# Shaping a nanobody against a Trm112 family protein

Our target was a Trm112 family protein from Planctomycetota.

Target sequence: MTHRKTNPLQRVIDLELLQLLCCPVDRSPLHEAGPDLLNAINEAIQKNALYTLSGRPVQKQVHGVLVRRDNSVGYLIHDFIPALIGEEGVDLAPFERVSLS

Starting nanobody, numbered sequentially along the chain: QVQLQESGGGLVQAGGSLRLSCAVSGITDSNYNAYWYRQAPGKQRELVAIITKSGTTRYADSAKGRFTISRDNTKNTVYLQMDNLKPEDTAVYYCNARRGYDSYWGQGTQVTVSS

Here is the predicted structure of the unmutated complex.
């Protein structure tokens, strides 16, 4: 029943819903991160090395990341709820060597 | 326009010390959190140290006990004192400042630690 959540190609956000979401700062479209970026983000969280733009530490593993079109900012998804608040974004520059798809 | 300029990198023998500086212009009220990252060839950029606008510091495990982040708000400059350097510390070191929704990066300074 739940094995779909462990498939690296599974999306956390329905594609129809995703089309309605945008960056809370510049209103750019968002796409959901692929498995490589999601894994890199969760590894950074595990190492206590991920902070939001406001400087708040990210302490919980995430189920997904919504990436802004310019690939510079990501918004975290906890329990199928994306945190679409500007200060809660994370800077993706440290992950530039990771596939964003 | 916000600009960050790193300096203080160079070649140093293992066991030695370097002090990196990050001059911040375009943010005059010191209302930003500052970060040092580093990137070794072929690797991801990794967090080294953090100092918040209120002065709270945090360190990656690789830096604890050897590196000290500090800031001088009168000079609008952020520092990374690196002691007991190891060849594994060889990397380009980047300064990062974050204010509100904005994130600003410097161009980096090379640190090379010879054995």

Every structure and binding outcome here was predicted by computer, not measured.

## The CDR3 loop and the residues around target Tyr51

We began by changing the binder's glycine 100 to proline and tyrosine 101 to glutamine. Gly100 grazed target Leu53, while Tyr101 lay against target Val25, Gly86 and Glu87. Engineered into the starting design, the pair greatly loosened predicted binding. No reliable pose emerged, perhaps because proline constrained the loop or glutamine packed poorly. The starting design remained the current lead.

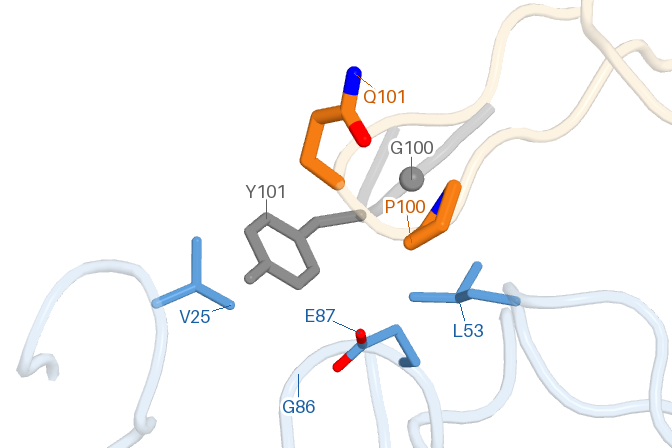
Glycine 100 to proline and tyrosine 101 to glutamine are overlaid on the earlier pose, old side chains gray, new ones orange, and target Val25, Leu53, Gly86 and Glu87 blue. Dashes in these pictures mark polar contacts in a single prediction; only those that persist from model to model count as bonds in the text.

The next step changed arginine 58 to tyrosine, in CDR2 against target Tyr51, and tyrosine 101 to arginine, on the target's Val25 patch. These edits seemed highly unfavorable to modelled binding. The binder could not be placed with confidence, and one possible reason is that a long, charged side chain suited that partly nonpolar patch poorly.

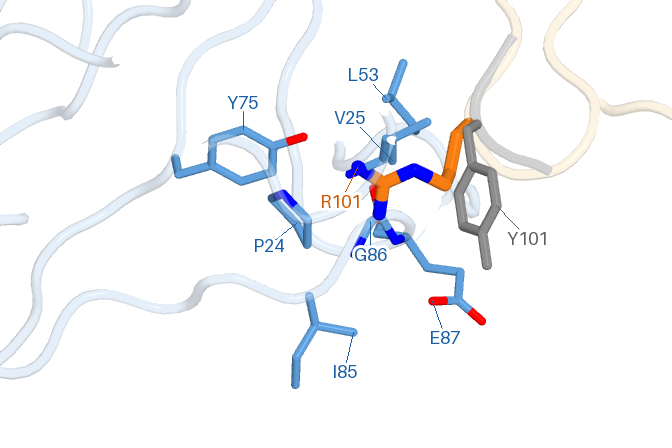
Tyrosine 101 to arginine is drawn on the earlier pose near target Val25, Gly86 and Glu87.

Then came tyrosine 35 to phenylalanine in CDR1 and threonine 56 to serine in CDR2. Tyr35 rested on target Tyr51, and Thr56 had no lasting contact. Predicted binding improved, and this became the current lead. Phe35 still met Tyr51, and Ser56 stayed free, so the contacts did not explain the gain. Shedding a hydroxyl may have made the ring easier to bury, but neither edit was tested alone.

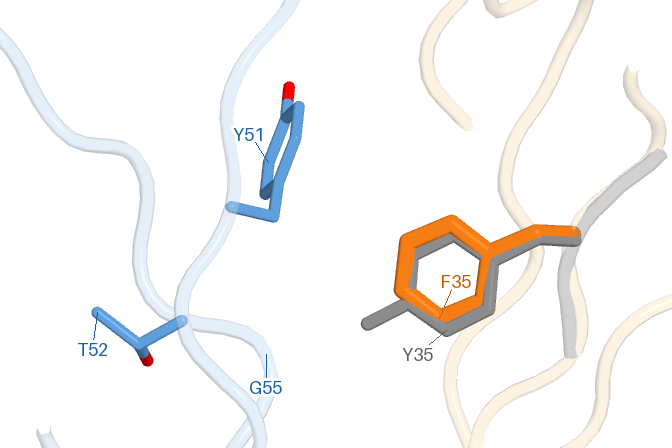
Tyrosine 35 to phenylalanine appears beside target Tyr51, Thr52 and Gly55.

On that background, the binder's serine 54 went to glycine and tyrosine 101 to valine. This CDR2 serine had no steady partner, while Tyr101 covered target Val25, Gly86 and Glu87. Computed affinity showed an improvement over the current lead, and both edits were carried forward. Val101 reached the same residues, and Gly54 gained no contact. A compact nonpolar group may have fitted the patch more neatly, or glycine may have relaxed CDR2.

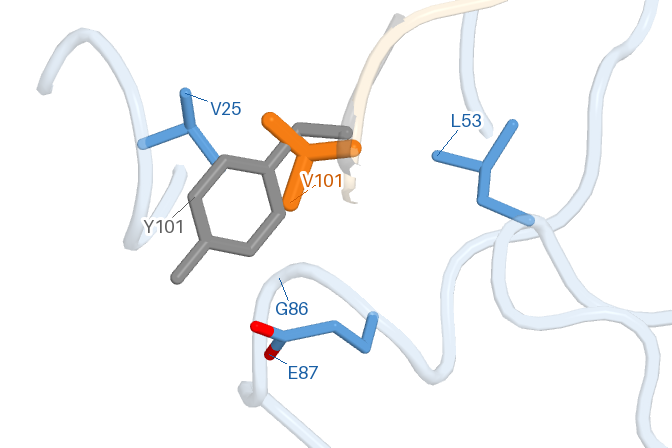
Tyrosine 101 to valine is shown with target Val25, Leu53, Gly86 and Glu87.

## The target's loop backbone, Asp91 and the Val25 patch

The following step took asparagine 33 to serine and serine 103 to asparagine. Asn33, in CDR1, hydrogen-bonded to the backbone of target Ser54, and Ser103, in CDR3, to target Asp91. Under these edits, the interface was predicted to become much weaker, with no dependable pose. Both replacements were polar, but hydrogen bonds depend on distance and angle, so the altered lengths may have mattered.

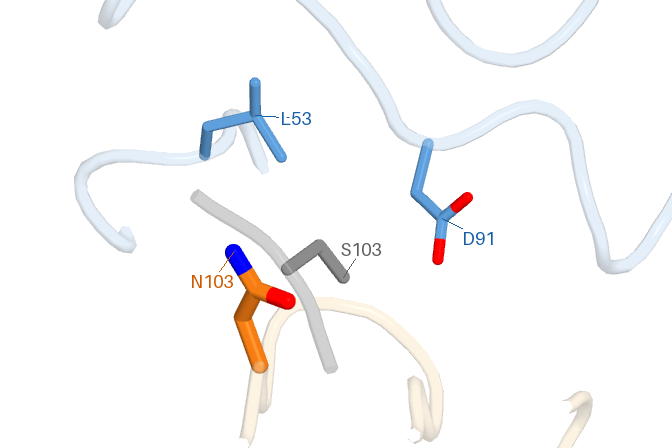
Serine 103 to asparagine is seen near target Leu53 and Asp91.

Next were arginine 98 to phenylalanine and valine 101 to phenylalanine. The binder's Arg98, in CDR3, hydrogen-bonded to the backbone of target Tyr51 and Thr52 and leaned on Leu53, while Val101 occupied the Val25 patch. Built into the current lead, the edits sharply loosened predicted binding and left the pose uncertain. A phenyl ring cannot supply arginine's hydrogen bonds. Since position 101 had once housed a ring, I suspect the loss of arginine, though this step could not separate the two.

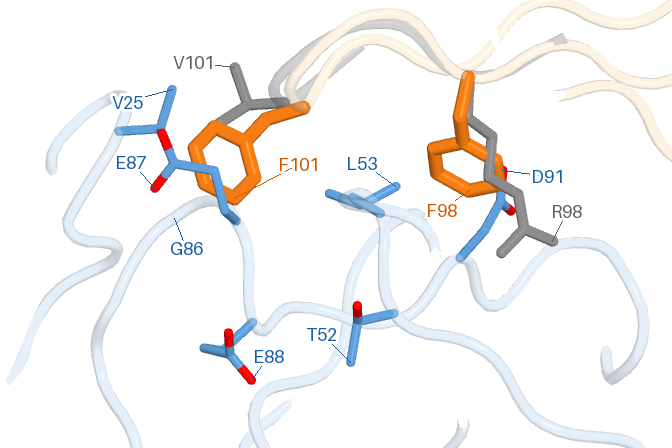
Arginine 98 to phenylalanine and valine 101 to phenylalanine are overlaid on the earlier pose by target Val25, Thr52 and Leu53.

At the same positions, with the same contacts in play, we saw arginine 98 to methionine and valine 101 to aspartate. The combination seemed strongly unfavorable to computed binding, and no clear arrangement was found. Methionine offers length without hydrogen-bond donors, and aspartate may have been repelled by target Glu87.

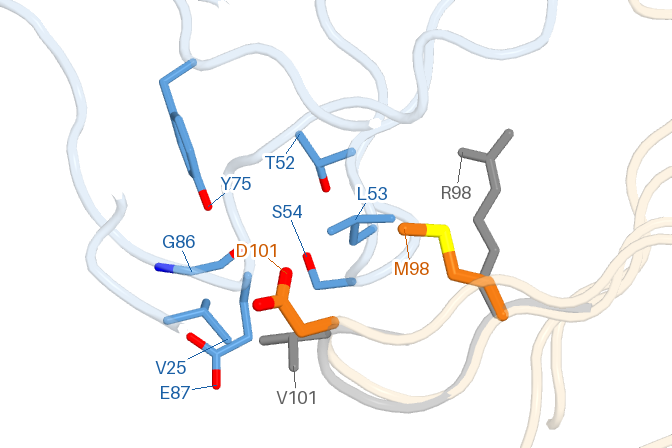
Arginine 98 to methionine and valine 101 to aspartate sit on the earlier pose near target Val25, Leu53 and Glu87.

Another step paired phenylalanine 35 to leucine, against target Tyr51, with serine 103 to threonine, at the hydrogen bond to target Asp91. Modelled binding deteriorated badly, and the binder had no settled position. Leucine may have lacked the ring's broad surface, while threonine's extra methyl may have turned its hydroxyl away.

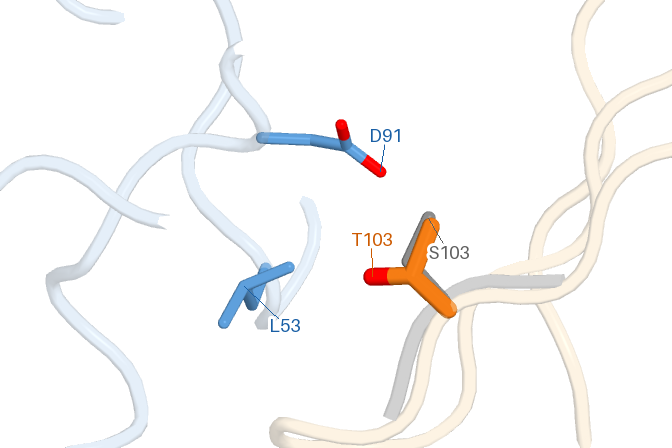
Serine 103 to threonine is laid onto the earlier pose beside target Leu53 and Asp91.

Then valine 101 went to aspartate and serine 103 to glycine, changing the partners of the target's Val25 patch and Asp91. Predicted affinity showed a steep decline from the current lead. Without a trustworthy pose, we can only infer that charging the patch, removing the hydroxyl, or both were costly.

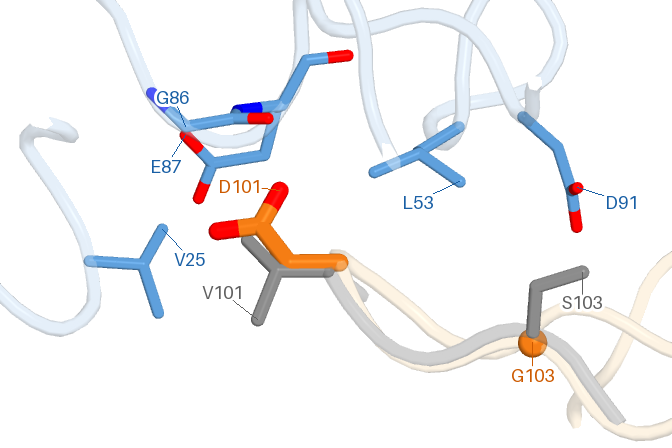
Valine 101 to aspartate and serine 103 to glycine appear on the earlier pose with target Val25, Glu87 and Asp91.

The next edits were arginine 98 to phenylalanine and glycine 100 to alanine. Arg98 held the target backbone at Tyr51 and Thr52, and Gly100 brushed target Leu53 and Ser54. With these edits, the interface was expected to become far weaker. The complex was poorly defined, plausibly because arginine's bonds were gone, although alanine could also have restricted the loop's turn.

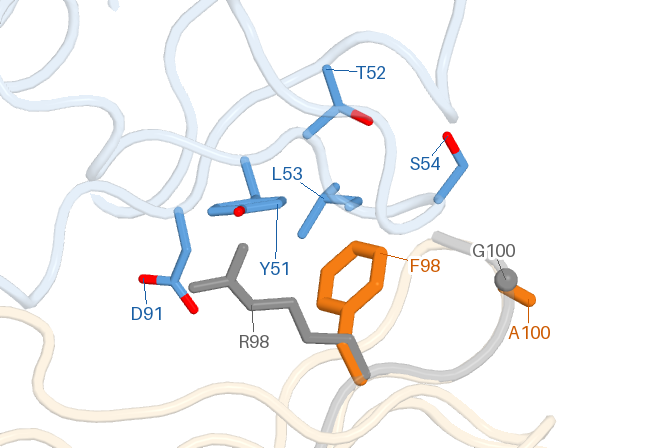
Arginine 98 to phenylalanine and glycine 100 to alanine are placed on the earlier pose along target Tyr51 through Ser54.

We then came to asparagine 33 to leucine and arginine 98 to histidine. Both old residues bonded to one stretch of target backbone, Asn33 at Ser54 and Arg98 at Tyr51 and Thr52. Introduced into the current lead, the pair loosened predicted binding severely, and no convincing pose remained. Leucine's side chain cannot hydrogen-bond and histidine has less reach than arginine, so both holds may have slipped.

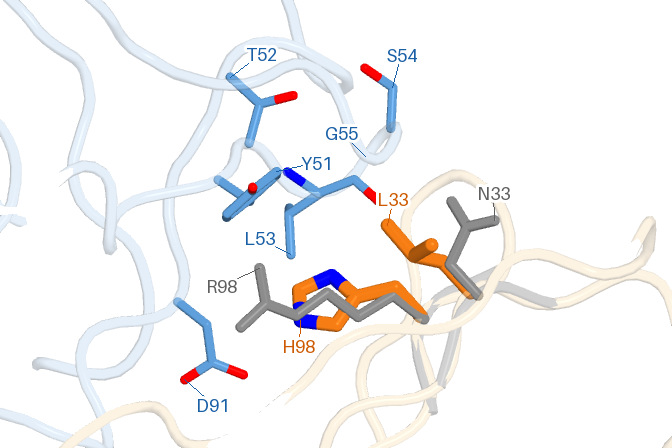
Asparagine 33 to leucine and arginine 98 to histidine are overlaid on the earlier pose along target Tyr51 through Gly55.

## Target Tyr51 and its neighbors

The next step changed phenylalanine 35 to leucine, against target Tyr51, and valine 101 to leucine, on the Val25 patch. This seemed very unfavorable to predicted binding. Here the contacts could be read: Leu101 still met target Val25, Gly86 and Glu87, but Leu35 had no stable contact. That pointed toward the missing ring, without excluding a cost from the larger residue at 101.

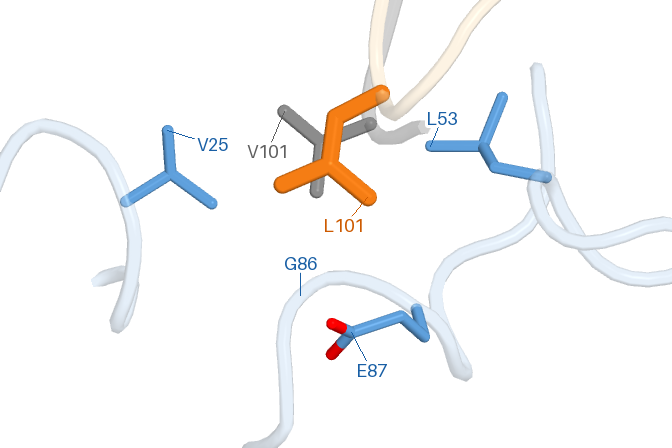
Valine 101 to leucine is shown among target Val25, Leu53, Gly86 and Glu87.

After that came phenylalanine 35 to tyrosine, restoring the original neighbor of target Tyr51, and aspartate 102 to lysine, at a CDR3 position with no steady contact. Computed binding deteriorated greatly, and the pose became unreliable. The contacts offered little explanation. Because Tyr35 had been accommodated at the start, the charge reversal may have unsettled CDR3.

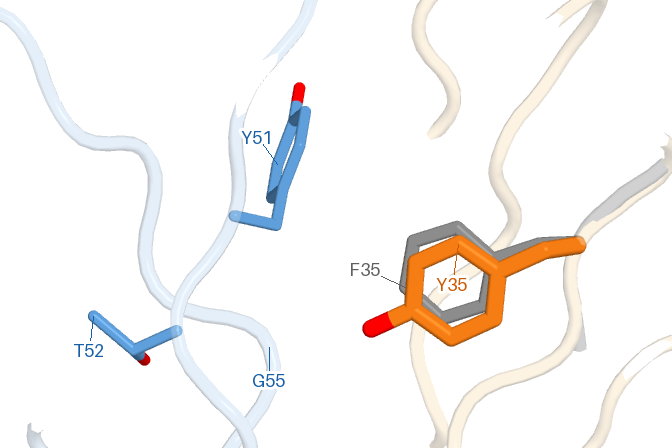
Phenylalanine 35 to tyrosine appears with target Tyr51, Thr52 and Gly55.

In CDR2, isoleucine 50 then went to methionine and arginine 58 to histidine. Ile50 pressed against target Tyr51, which Arg58 by now only skimmed. Predicted affinity showed an improvement over the current lead, and both edits were kept. Met50 and His58 each lay against Tyr51, and His58 added a hydrogen bond to the backbone of target Asn48. That bond and a snugger fit around the tyrosine could account for the gain, though the credit belongs to the pair.

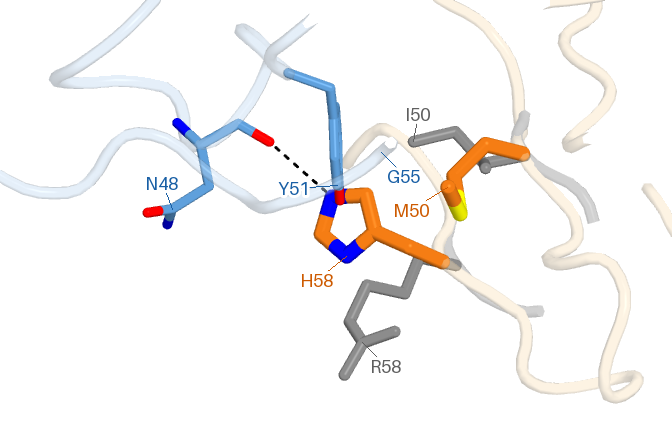
Isoleucine 50 to methionine and arginine 58 to histidine are seen with target Asn48, Tyr51 and Gly55.

## CDR3 and the target loop from Asn48 to Ser54

From there, arginine 98 went to serine and glycine 100 to lysine. Arg98 still bonded to the backbone of target Tyr51 and Thr52, and Gly100 lightly touched target Leu53, Ser54 and Glu87. Under these edits, the modelled interface became much weaker, with no secure pose. Serine was probably too short to replace arginine, and any attraction between lysine and Glu87 did not compensate.

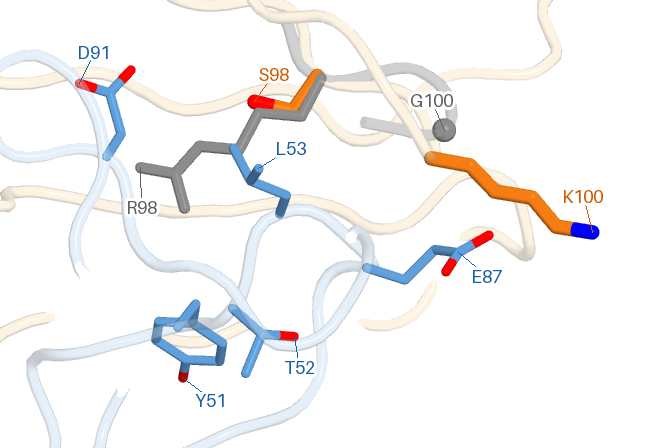
Arginine 98 to serine and glycine 100 to lysine are drawn on the earlier pose near target Tyr51, Leu53 and Glu87.

A related step combined arginine 98 to serine with glycine 100 to tyrosine, at those same contacts. Engineered into the current lead, these edits greatly loosened expected binding. The placement was again doubtful, consistent with lost backbone bonds, crowding at position 100, or both.

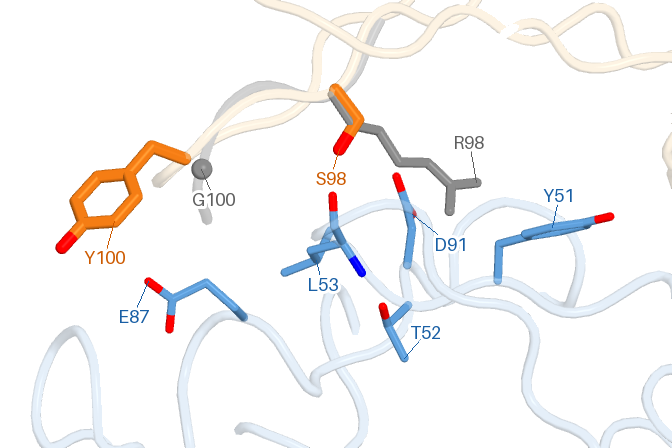
Arginine 98 to serine and glycine 100 to tyrosine sit on the earlier pose beside target Tyr51, Leu53 and Glu87.

Next came asparagine 33 to valine and serine 103 to asparagine, replacing the hydrogen-bond partners of target Ser54 and Asp91. The pair seemed deeply unfavorable to predicted binding and gave no firm pose. Valine has no polar group to offer the backbone, and asparagine may have been too large for serine's place.

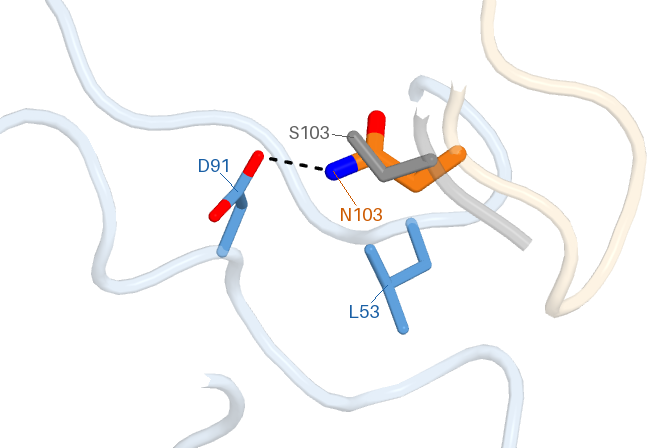
Serine 103 to asparagine is shown next to target Leu53 and Asp91.

Then histidine 58 went to leucine and valine 101 to asparagine. His58 engaged target Asn48 and Tyr51, and Val101 covered the Val25 patch. Predicted binding deteriorated sharply, and the current lead stood. No pose could be trusted, but leucine could not have kept the bond to Asn48, and asparagine may have been too polar for the patch.

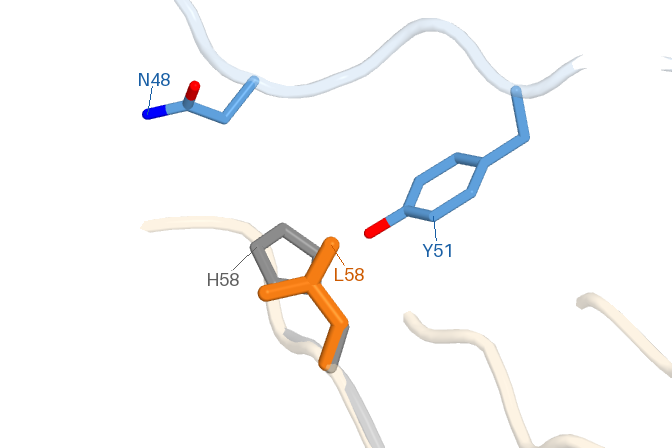
Histidine 58 to leucine is laid onto the earlier pose by target Asn48 and Tyr51.

## The whole interface

The best design carried Phe35, Met50, Gly54, Ser56, His58 and Val101. It was predicted to bind far better than the starting nanobody, with a confidently modelled interface.

Final sequence: QVQLQESGGGLVQAGGSLRLSCAVSGITDSNYNAFWYRQAPGKQRELVAMITKGGSTHYADSAKGRFTISRDNTKNTVYLQMDNLKPEDTAVYYCNARRGVDSYWGQGTQVTVSS

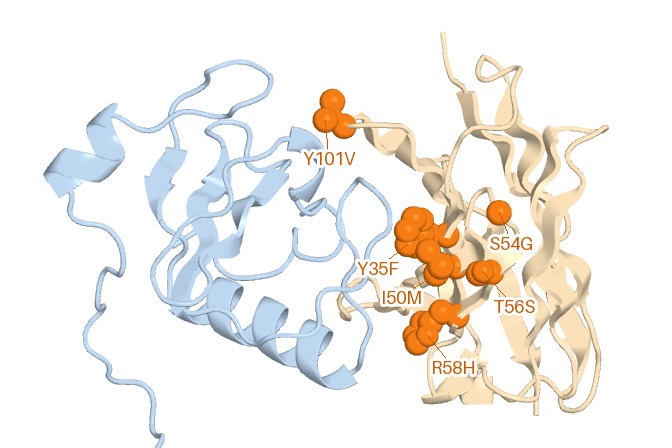
The final complex shows the target in pale blue and the binder in pale orange, with side chains changed from the start as orange spheres.

So what did this target want? Around its Tyr51, the predictions favored aromatic and nonpolar company from binder Phe35, Met50 and His58, with the histidine also bonding to the backbone of target Asn48. On the patch formed by target Val25, Gly86 and Glu87, they favored a compact valine at binder position 101, although tyrosine also fitted.

They also favored keeping the binder's polar anchors: Asn33 for the backbone of target Ser54, Arg98 for the backbone of target Tyr51 and Thr52, and the small hydroxyl side chain of Ser103 for target Asp91.

The framework supplied the rest, though these contacts were never edited. Binder Leu47 lay on target Ala49 and Tyr51, and binder Gln44 on target Val98. Binder Tyr37, Arg45 and Trp105 gathered around target Pro94, with Arg45 forming a salt bridge to target Glu96 and Trp105 a hydrogen bond to target Asp91.

The predictions disfavored designs that replaced a polar anchor or Gly100, put leucine at 35 or 58, reversed the charge at 102, or brought a charge or an amide to 101. Phenylalanine and leucine at 101 also appeared only in designs that fell behind. Since the edits always came in pairs, take each of these as a warning about the combinations tried, with the share of any single edit still open.